# An antibody against a bacterial thermonuclease-family protein

Let's begin with an aspartate, sitting in a short loop between a helix and a strand. It marked the middle of the site on our target, a thermonuclease family protein from Pseudomonadota. Every structure and outcome here was predicted by a model, and none was verified by experiment.

The target: MVCASPLAFADFSGKVIGITDGDTITVLREKTPVKIRLADIDAPESAQPFGNRAKQTLSDLAFGKVVRVDARGKDKYRRTLATIYIDDKNVNAEMVRLGMAWVYRKHAPKKPGLYRIESEAKLARRGLWADSKPVPP

The starting antibody Fv, numbered sequentially along each chain: VH: QVQLQQSDAELVKPGASVKISCKASGYTFTTYLMHWVKQKPEQGLEWIGYIIPLDGKAKYNEKFKGKATLTADKSSSTAYMQLNSLTSEDSAVYFCKMTSFGYWGQGTTLTVSS VL: DIVMTQSQKFMSTSLGNRVSVTCKASQNVRSILAWFQQKPGQSPKTLIYSENERASGVPDRFTGSGSGTDFTLTINNVQSEDLAEYFCQQGNKPPYTFGGGTKLEIK

The predicted pose of the binder on its target:
Amino acid sequence: MVCASPLAFADFSGKVIGITDGDTITVLREKTPVKIRLADIDAPESAQPFGNRAKQTLSDLAFGKVVRVDARGKDKYRRTLATIYIDDKNVNAEMVRLGMAWVYRKHAPKKPGLYRIESEAKLARRGLWADSKPVPP
Amino acid sequence: QVQLQQSDAELVKPGASVKISCKASGYTFTTYLMHWVKQKPEQGLEWIGYIIPLDGKAKYNEKFKGKATLTADKSSSTAYMQLNSLTSEDSAVYFCKMTSFGYWGQGTTLTVSS
Amino acid sequence: DIVMTQSQKFMSTSLGNRVSVTCKASQNVRSILAWFQQKPGQSPKTLIYSENERASGVPDRFTGSGSGTDFTLTINNVQSEDLAEYFCQQGNKPPYTFGGGTKLEIK
């Protein structure tokens, strides 16, 4: 059988084995690497200002640790969109709290808690917000 | 093949406790979350919570906090749900379910006679 | 809590017909929606996940559609073995709530 199984879109636990940038990680699902795009947030690319810092922050939070992957679908590049948790701490939200990512602002923002966290990071001038004119991704 | 084999039906008295088991096979038990669901004919399906077998942490529907306790034994690939202080309202069929949208166990019927 | 509403509790149809079961969410659940089939005396079986993805072994006459708050399970060319109750469930936000179910009868 070559059909995709229900397990391909599942909530699972796995070790973070790679950090690509501030919003993209690789998690080991059993023996299979799964590339995860952190849902609801956007981080600067490695080449942008704060890009390496965002990547390093996500690495400090998650690399080598076991995370729970709460899958929310796939993006247009077939990456798994997910919210990531370590001991019930929402890592996606933590990146926004630390000023290392923006809330993804597509036309229907359904995450008022994330916007509050972003506003707090702006007011505290954390990370991206320490610059007077940050460049969004 | 993924299989979730639940323990046999239970007939218990009010006030007692029961522990329902769900033995998993056909996949790596510690990789996926195990969910529990209650079904009553007139009240439908209710999500009870999940257990993360890898680290033993659980999350509960507020409605079932204090009623249900979820555990997992990695060595036997078995998840458990303990229900305490049973009343007739706890009479139902209980299912384990692998992942949010994955495979279901066969169900365990609990009858609390009064 | 997100309320999942299946407005039709019972539906009746004939063999070979097309039937649609609807499910409405009280708030946006994106595409994180599954459909389950429960035949009499059996446990539920996953038919559709991620709103429109068929689970392994499910005939292609079952299709899911919709997004956001309005979802539909369509059964084409209804067969006698489709006699069952059909439930939706959202997986977007705990508690992961179910619809009330729709019982499909075959005349």
């Amino acid at each position: 059988m070559v059909c995709a199984s229900p397990l391909a879109f599942a909530d699972f636990s796995g070790k973070v084995i790679g950090i690509t940038d501030g919003d993209t990680i690789t998690v080991l699902r059993e023996k299979t690497p799964v590339k995860i795009r952190l849902a609801d947030i956007d981080a600067p690319e490695s080449a942008q200002p704060f890009g390496n810092r965002a990547k390093q922050t996500l690495s400090d939070l998650a690399f080598g640790k076991v995370v729970r992957v709460d899958a929310r679908g796939k993006d247009k590049y077939r990456r798994t969109l997910a919210t990531i948790y370590i001991d019930d701490k929402n890592v996606n939200a933590e990146m926004v709290r630390l000023g290392m990512a923006w809330v993804y602002r597509k036309h229907a923002p359904k995450k008022p808690g994330l916007y509050r966290i972003e506003s707090e990071a702006k007011l505290a001038r954390r990370g991206l917000w320490a610059d007077s004119k940050p460049v969004p991704p | 093949q993924v299989q979730l084999q639940q323990s046999d039906a239970e007939l218990v008295k009010p006030g007692a406790s029961v522990k329902i088991s769900c033995k998993a096979s056909g996949y790596t038990f510690t990789t996926y979350l195990m969910h529990w669901v209650k079904q009553k004919p007139e009240q439908g399906l209710e999500w009870i919570g999940y257990i993360i077998p890898l680290d033993g942490k659980a999350k509960y529907n507020e409605k079932f906090k204090g009623k249900a306790t979820l555990t997992a034994d990695k060595s036997s690939s078995t998840a458990y749900m303990q229900l305490n202080s049973l009343t007739s309202e706890d009479s139902a069929v209980y299912f384990c379910k692998m992942t949010s949208f994955g495979y279901w166990g066969q169900g365990t019927t609990l009858t609390v006679s009064s | 809590d997100i309320v999942m509403t299946q407005s039709q509790k019972f539906m009746s149809t004939s063999l070979g017909n097309r039937v649609s079961v609807t499910c409405k969410a009280s708030q946006n659940v994106r595409s994180i929606l599954a459909w389950f089939q429960q035949k009499p005396g059996q446990s539920p079986k996953t038919l559709i996940y991620s709103e429109n993805e068929r689970a392994s072994g499910v005939p292609d006459r079952f299709t899911g559609s919709g997004s956001g708050t309005d979802f539909t399970l369509t059964i084409n060319n209804v067969q006698s073995e489709d006699l069952a109750e059909y439930f939706c469930q959202q997986g977007n936000k705990p508690p992961y709530t179910f619809g009330g179910g729709t019982k499909l009868e075959i005349k």

That aspartate was the target's D11. On one side lay the greasy helix residues P6, L7 and F9; on the other, strands carrying S13, V66 and R68. A script chose the edits, and each variant was compared with the baseline, the best design so far.

## 1. Heavy-chain T30Y/Y32V

We start in CDR-H1, where T30 grazed the target's S13, and Y32 lay against L7, A10, F12 and R29 while hydrogen-bonding to E30. The variant ranked worse, and the model could not place it reliably. Valine probably could not fill the ring's space, though the new tyrosine may have contributed.

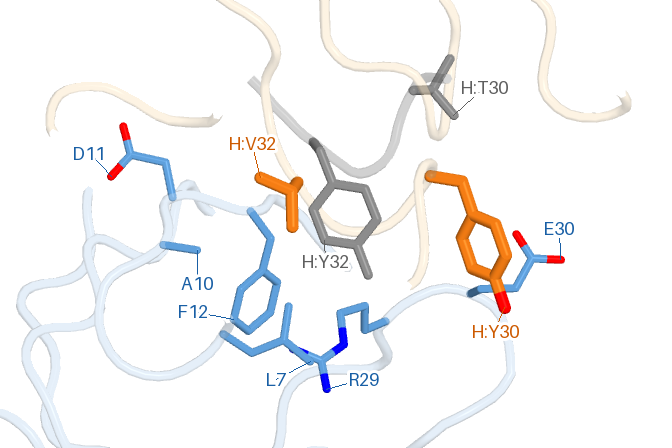
Heavy-chain T30Y/Y32V near L7, A10, F12 and E30, with old side chains gray, new ones orange and target residues blue. These views use one predicted model apiece and draw its polar contacts as dashes; the text goes by what most predictions agree on, which may be fewer bonds.

## 2. Light-chain E53K

E53, in CDR-L2, had no lasting contact with the target. With lysine there, the design ranked better and became the baseline. K53 rested against the target's F9, plausibly because its long hydrocarbon stem suited an aromatic face. Heavy-chain K57 also settled against D87, and light-chain R30 against R72.

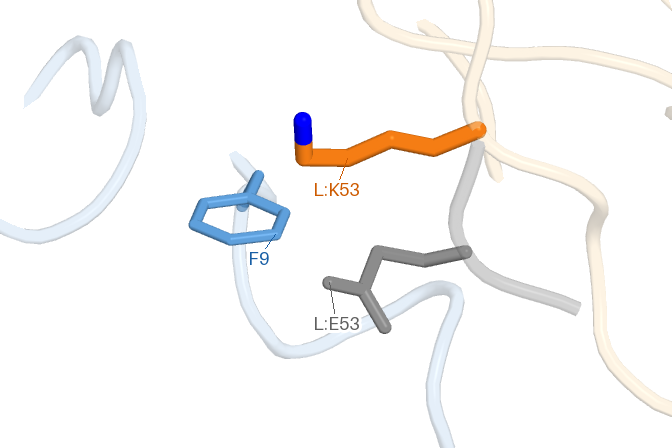
Light-chain E53K beside the target's F9.

## 3. Heavy-chain T31V with light-chain K53E

T31 made a backbone-to-backbone hydrogen bond with the target's S13 and touched R29 and E30, while K53 leaned on F9. This pair ranked lower, with an uncertain binding mode. Undoing the previous gain could explain that alone, so we learn little about the valine.

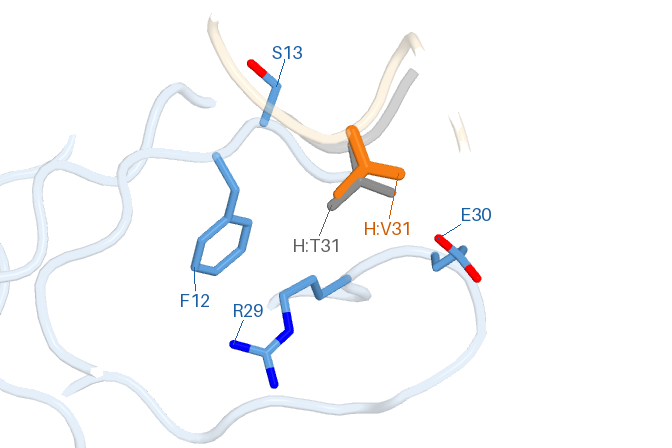
Heavy-chain T31V near the target's S13, R29 and E30.

## 4. Heavy-chain L33Y/S100H

Now to the centre. L33 nestled against the target's D11, F12 and R68, and S100, in CDR-H3, hydrogen-bonded to D11 through both backbone and side chain. The result ranked far worse, and no dependable structure emerged. Two larger rings may have overcrowded the space around D11.

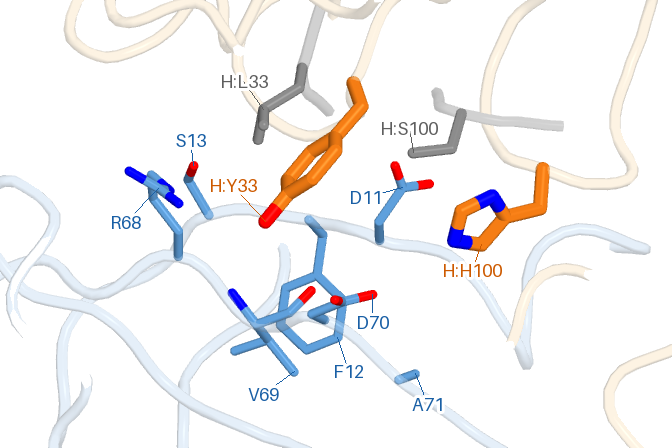
Heavy-chain L33Y/S100H near the target's D11, F12 and R68.

## 5. Heavy-chain M98Q

M98, also in CDR-H3, touched the target's L7. Glutamine ranked worse, leaving the docking in doubt. It is roughly methionine's size, so the likely trouble was a polar amide in a spot suited to hydrophobic packing.

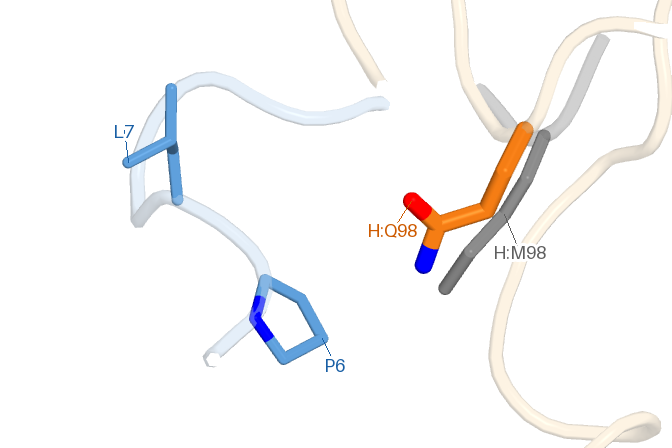
Heavy-chain M98Q near the target's P6 and L7.

## 6. Heavy-chain L33I/Y50R

L33 sat against the target's D11, F12 and R68, and Y50, in CDR-H2, both leaned on R68 and hydrogen-bonded to it. This variant ranked far lower, without a trustworthy placement. Setting one arginine against another may have caused repulsion, though isoleucine's different branching could also have spoiled the fit.

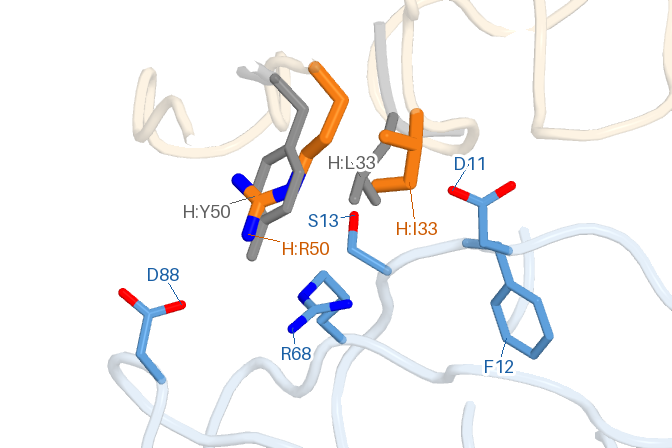
Heavy-chain L33I/Y50R near the target's D11, F12 and R68.

## 7. Heavy-chain L54S with light-chain Y49W

L54 covered the target's S13, G14 and V66. Y49, a framework residue, touched S5 and F9 and hydrogen-bonded to the S5 backbone. Together the edits ranked worse.

S54 formed a hydrogen bond with S13 but gave up the leucine's packing, while W49 kept F9 and lost S5. New contacts elsewhere, including a backbone bond between heavy-chain L33 and D11, apparently did not make up the difference.

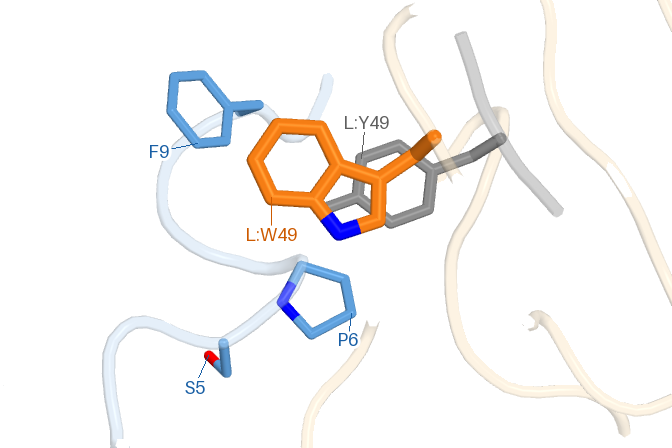
Light-chain Y49W beside the target's S5, P6 and F9.

## 8. Heavy-chain G26L/Y50E

G26 had no regular partner on the target, whereas Y50 engaged R68 with ring and hydroxyl. The design ranked far worse, and its position was unresolved. Glutamate could in principle pair with R68, but both charges tried at position 50 fared badly, hinting that the ring mattered. Each came with a second edit, so that remains an inference.

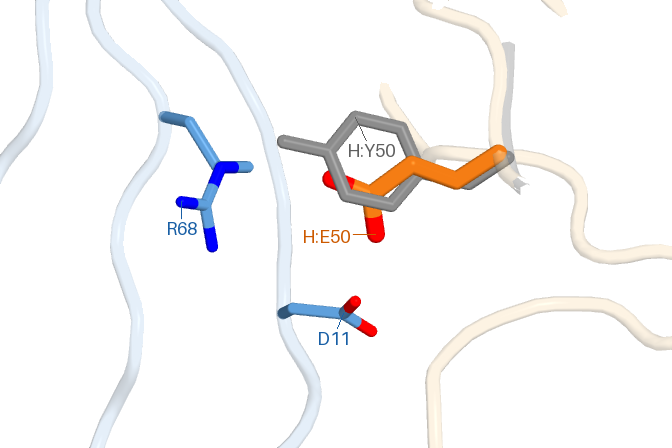
Heavy-chain Y50E near the target's D11 and R68, with the variant laid onto the earlier design's pose.

## 9. Heavy-chain T31D/L54Q

T31 bonded to the target's S13 backbone beside R29 and E30, and L54 lay over S13, G14 and V66. The combination ranked far lower and gave no convincing complex. Aspartate may have been repelled by E30, and glutamine, like serine before it, removed a hydrophobic cover from V66.

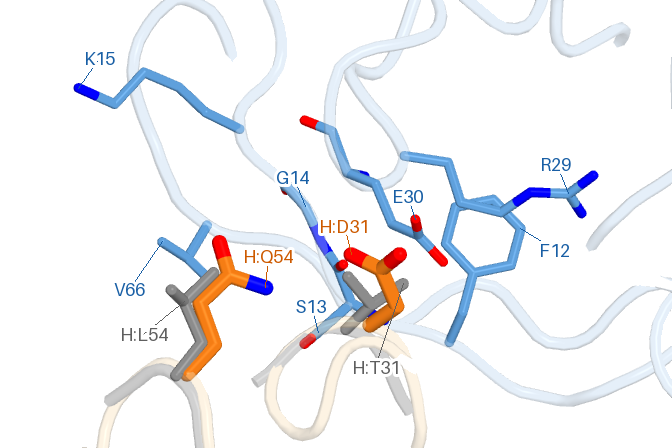
Heavy-chain T31D/L54Q near the target's S13, E30 and V66, with the variant laid onto the earlier design's pose.

## 10. Heavy-chain D55N/K57H

Further along CDR-H2, D55 brushed the target's V66, and K57 lay against D87 in a salt bridge. This variant ranked higher, giving us a new baseline.

N55 only skimmed V66 and D87, while H57 stayed against D87 and hydrogen-bonded to D88. Removing a negative charge near those aspartates may have helped, as may the new bond. The gain came despite losing the heavy-chain M98 contact with L7 and the light-chain R30 salt bridge with D40.

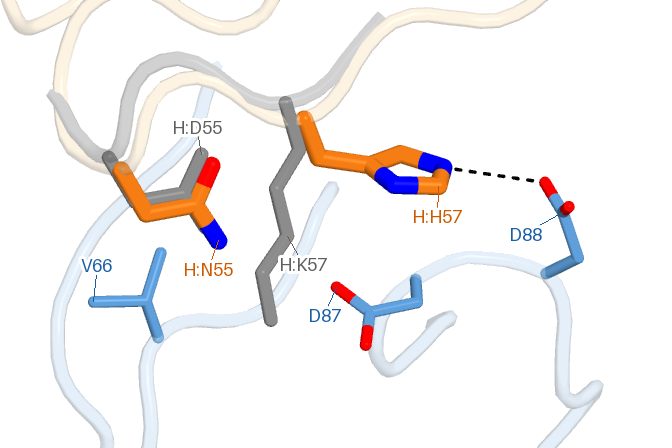
Heavy-chain D55N/K57H near the target's V66, D87 and D88.

## 11. Heavy-chain G26A

G26 now made a glancing contact with the target's C3. Alanine ranked about the same, so the baseline stayed. It found no steady partner, as you might expect at the fringe of an interface.

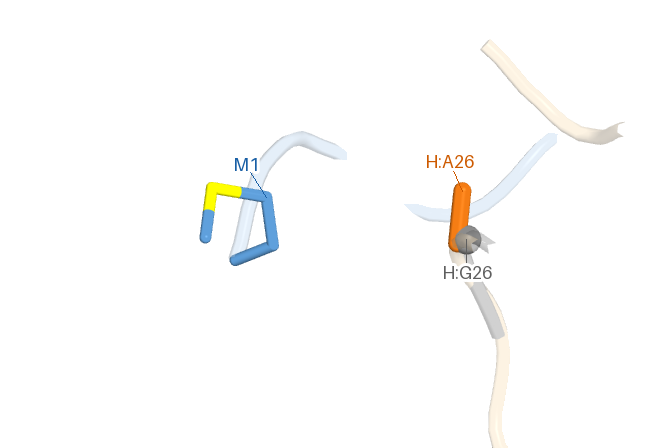
Heavy-chain G26A with the target's M1.

## 12. Heavy-chain N55D with light-chain S56E

N55 lightly touched the target's V66 and D87, and S56 had no persistent contact. With both made acidic, the design ranked far worse.

The antibody docked differently, with D55 just reaching K111 and E56 still unengaged. Repulsion from D87 is a plausible cause, especially as K57 was no longer there to offset it, but the edits were not separated.

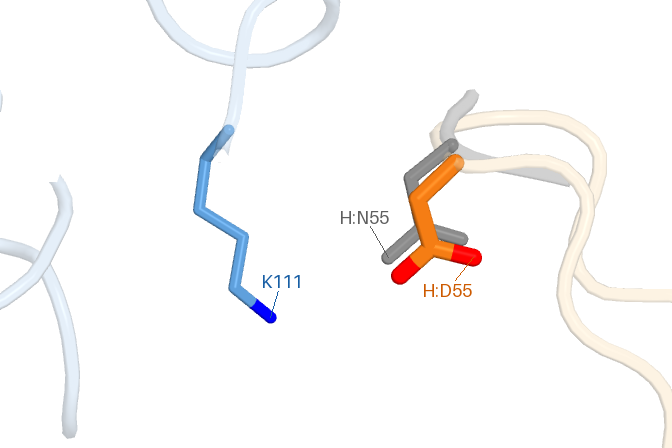
Heavy-chain N55D near the target's K111, with the old binder laid onto the new pose.

## 13. Heavy-chain K59S with light-chain I32K

K59 formed a salt bridge with the target's D88, and I32, in CDR-L1, rested on R72. The pair ranked far better and took over as the baseline.

K32 formed salt bridges with D11 and D70 and hydrogen-bonded to the A71 backbone, while S59 held D88 through a hydrogen bond. Heavy-chain Y50 also reached D88, heavy-chain F101 met A10, and light-chain R30 regained D40. Meanwhile, heavy-chain H35 and the S100 backbone let go of D11, and I52 left R68.

A positive charge between two carboxylates is an appealing explanation, but the credit belongs to the pair.

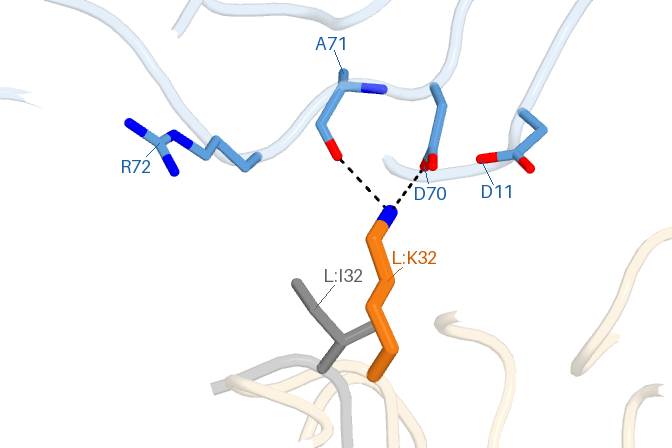
Light-chain I32K among the target's D11, D70, A71 and R72.

## 14. Heavy-chain T31K

T31 still bonded to the target's S13 backbone and touched E30. Lysine ranked lower. The backbone bond survived, but the side chain lay against R29, putting like charges together, which probably explains the drop.

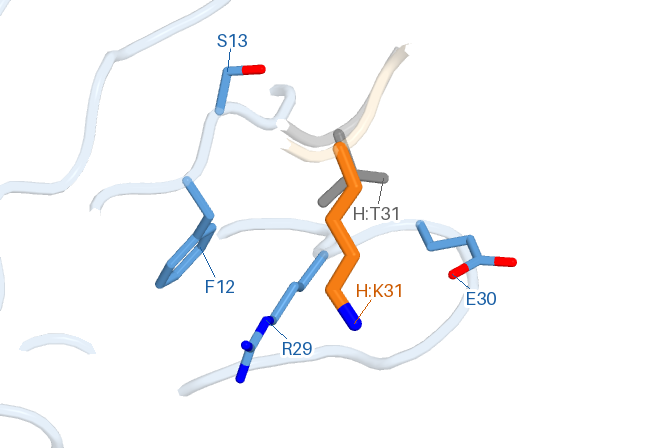
Heavy-chain T31K near the target's S13, R29 and E30.

## 15. Heavy-chain Y32F with light-chain S56D

Y32 sat against the target's L7, A10 and F12 and now hydrogen-bonded to R29; S56 grazed P6. The ranking was essentially unchanged, and the baseline stood. F32 kept the hydrophobic contacts and touched R29, while D56 remained marginal. The ring seemed to matter more than its hydroxyl.

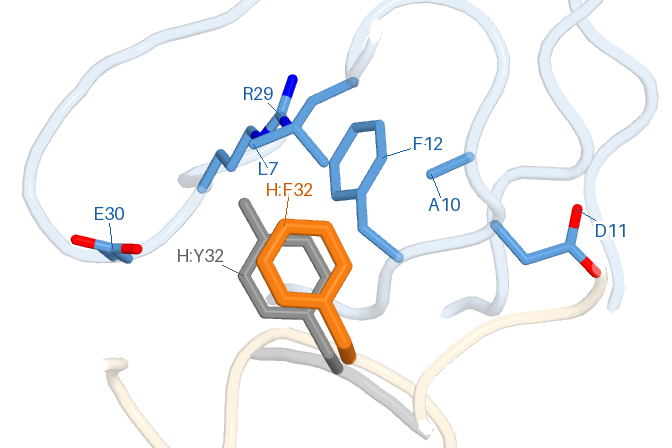
Heavy-chain Y32F near the target's L7, A10, F12 and R29.

## What the predictions favored

The best design came from variant 13, carrying heavy-chain D55N/K57H/K59S and light-chain I32K/E53K. It ranked far better than the start, with a confidently predicted interface.

Its sequence: VH: QVQLQQSDAELVKPGASVKISCKASGYTFTTYLMHWVKQKPEQGLEWIGYIIPLNGHASYNEKFKGKATLTADKSSSTAYMQLNSLTSEDSAVYFCKMTSFGYWGQGTTLTVSS VL: DIVMTQSQKFMSTSLGNRVSVTCKASQNVRSKLAWFQQKPGQSPKTLIYSENKRASGVPDRFTGSGSGTDFTLTINNVQSEDLAEYFCQQGNKPPYTFGGGTKLEIK

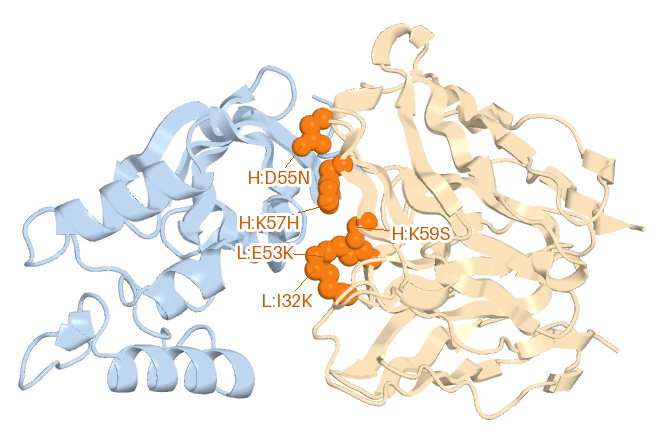
The final complex, with the target pale blue, the binder pale orange and side chains that differ from the start as orange spheres.

So what did this target want? At its acidic residues, the predictions favored light-chain K32 between D11 and D70, and the hydrogen-bonding heavy-chain H57 and S59 at D87 and D88, with a neutral N55 alongside.

Around the helix, they favored rings and hydrocarbon: an aromatic at heavy-chain 32, heavy-chain M98 and F101, and light-chain Y49 and K53. Along the strands, they favored keeping heavy-chain L33 and Y50 against R68, L54 over V66, and a small, uncharged T31 bonded to the S13 backbone.

The things to avoid were charge at heavy-chain 31 or 50, an acid near D87, polar replacements at heavy-chain 54 or 98, and bulky rings around D11. Of those warnings, only T31K and M98Q were tested alone; the rest came from paired edits.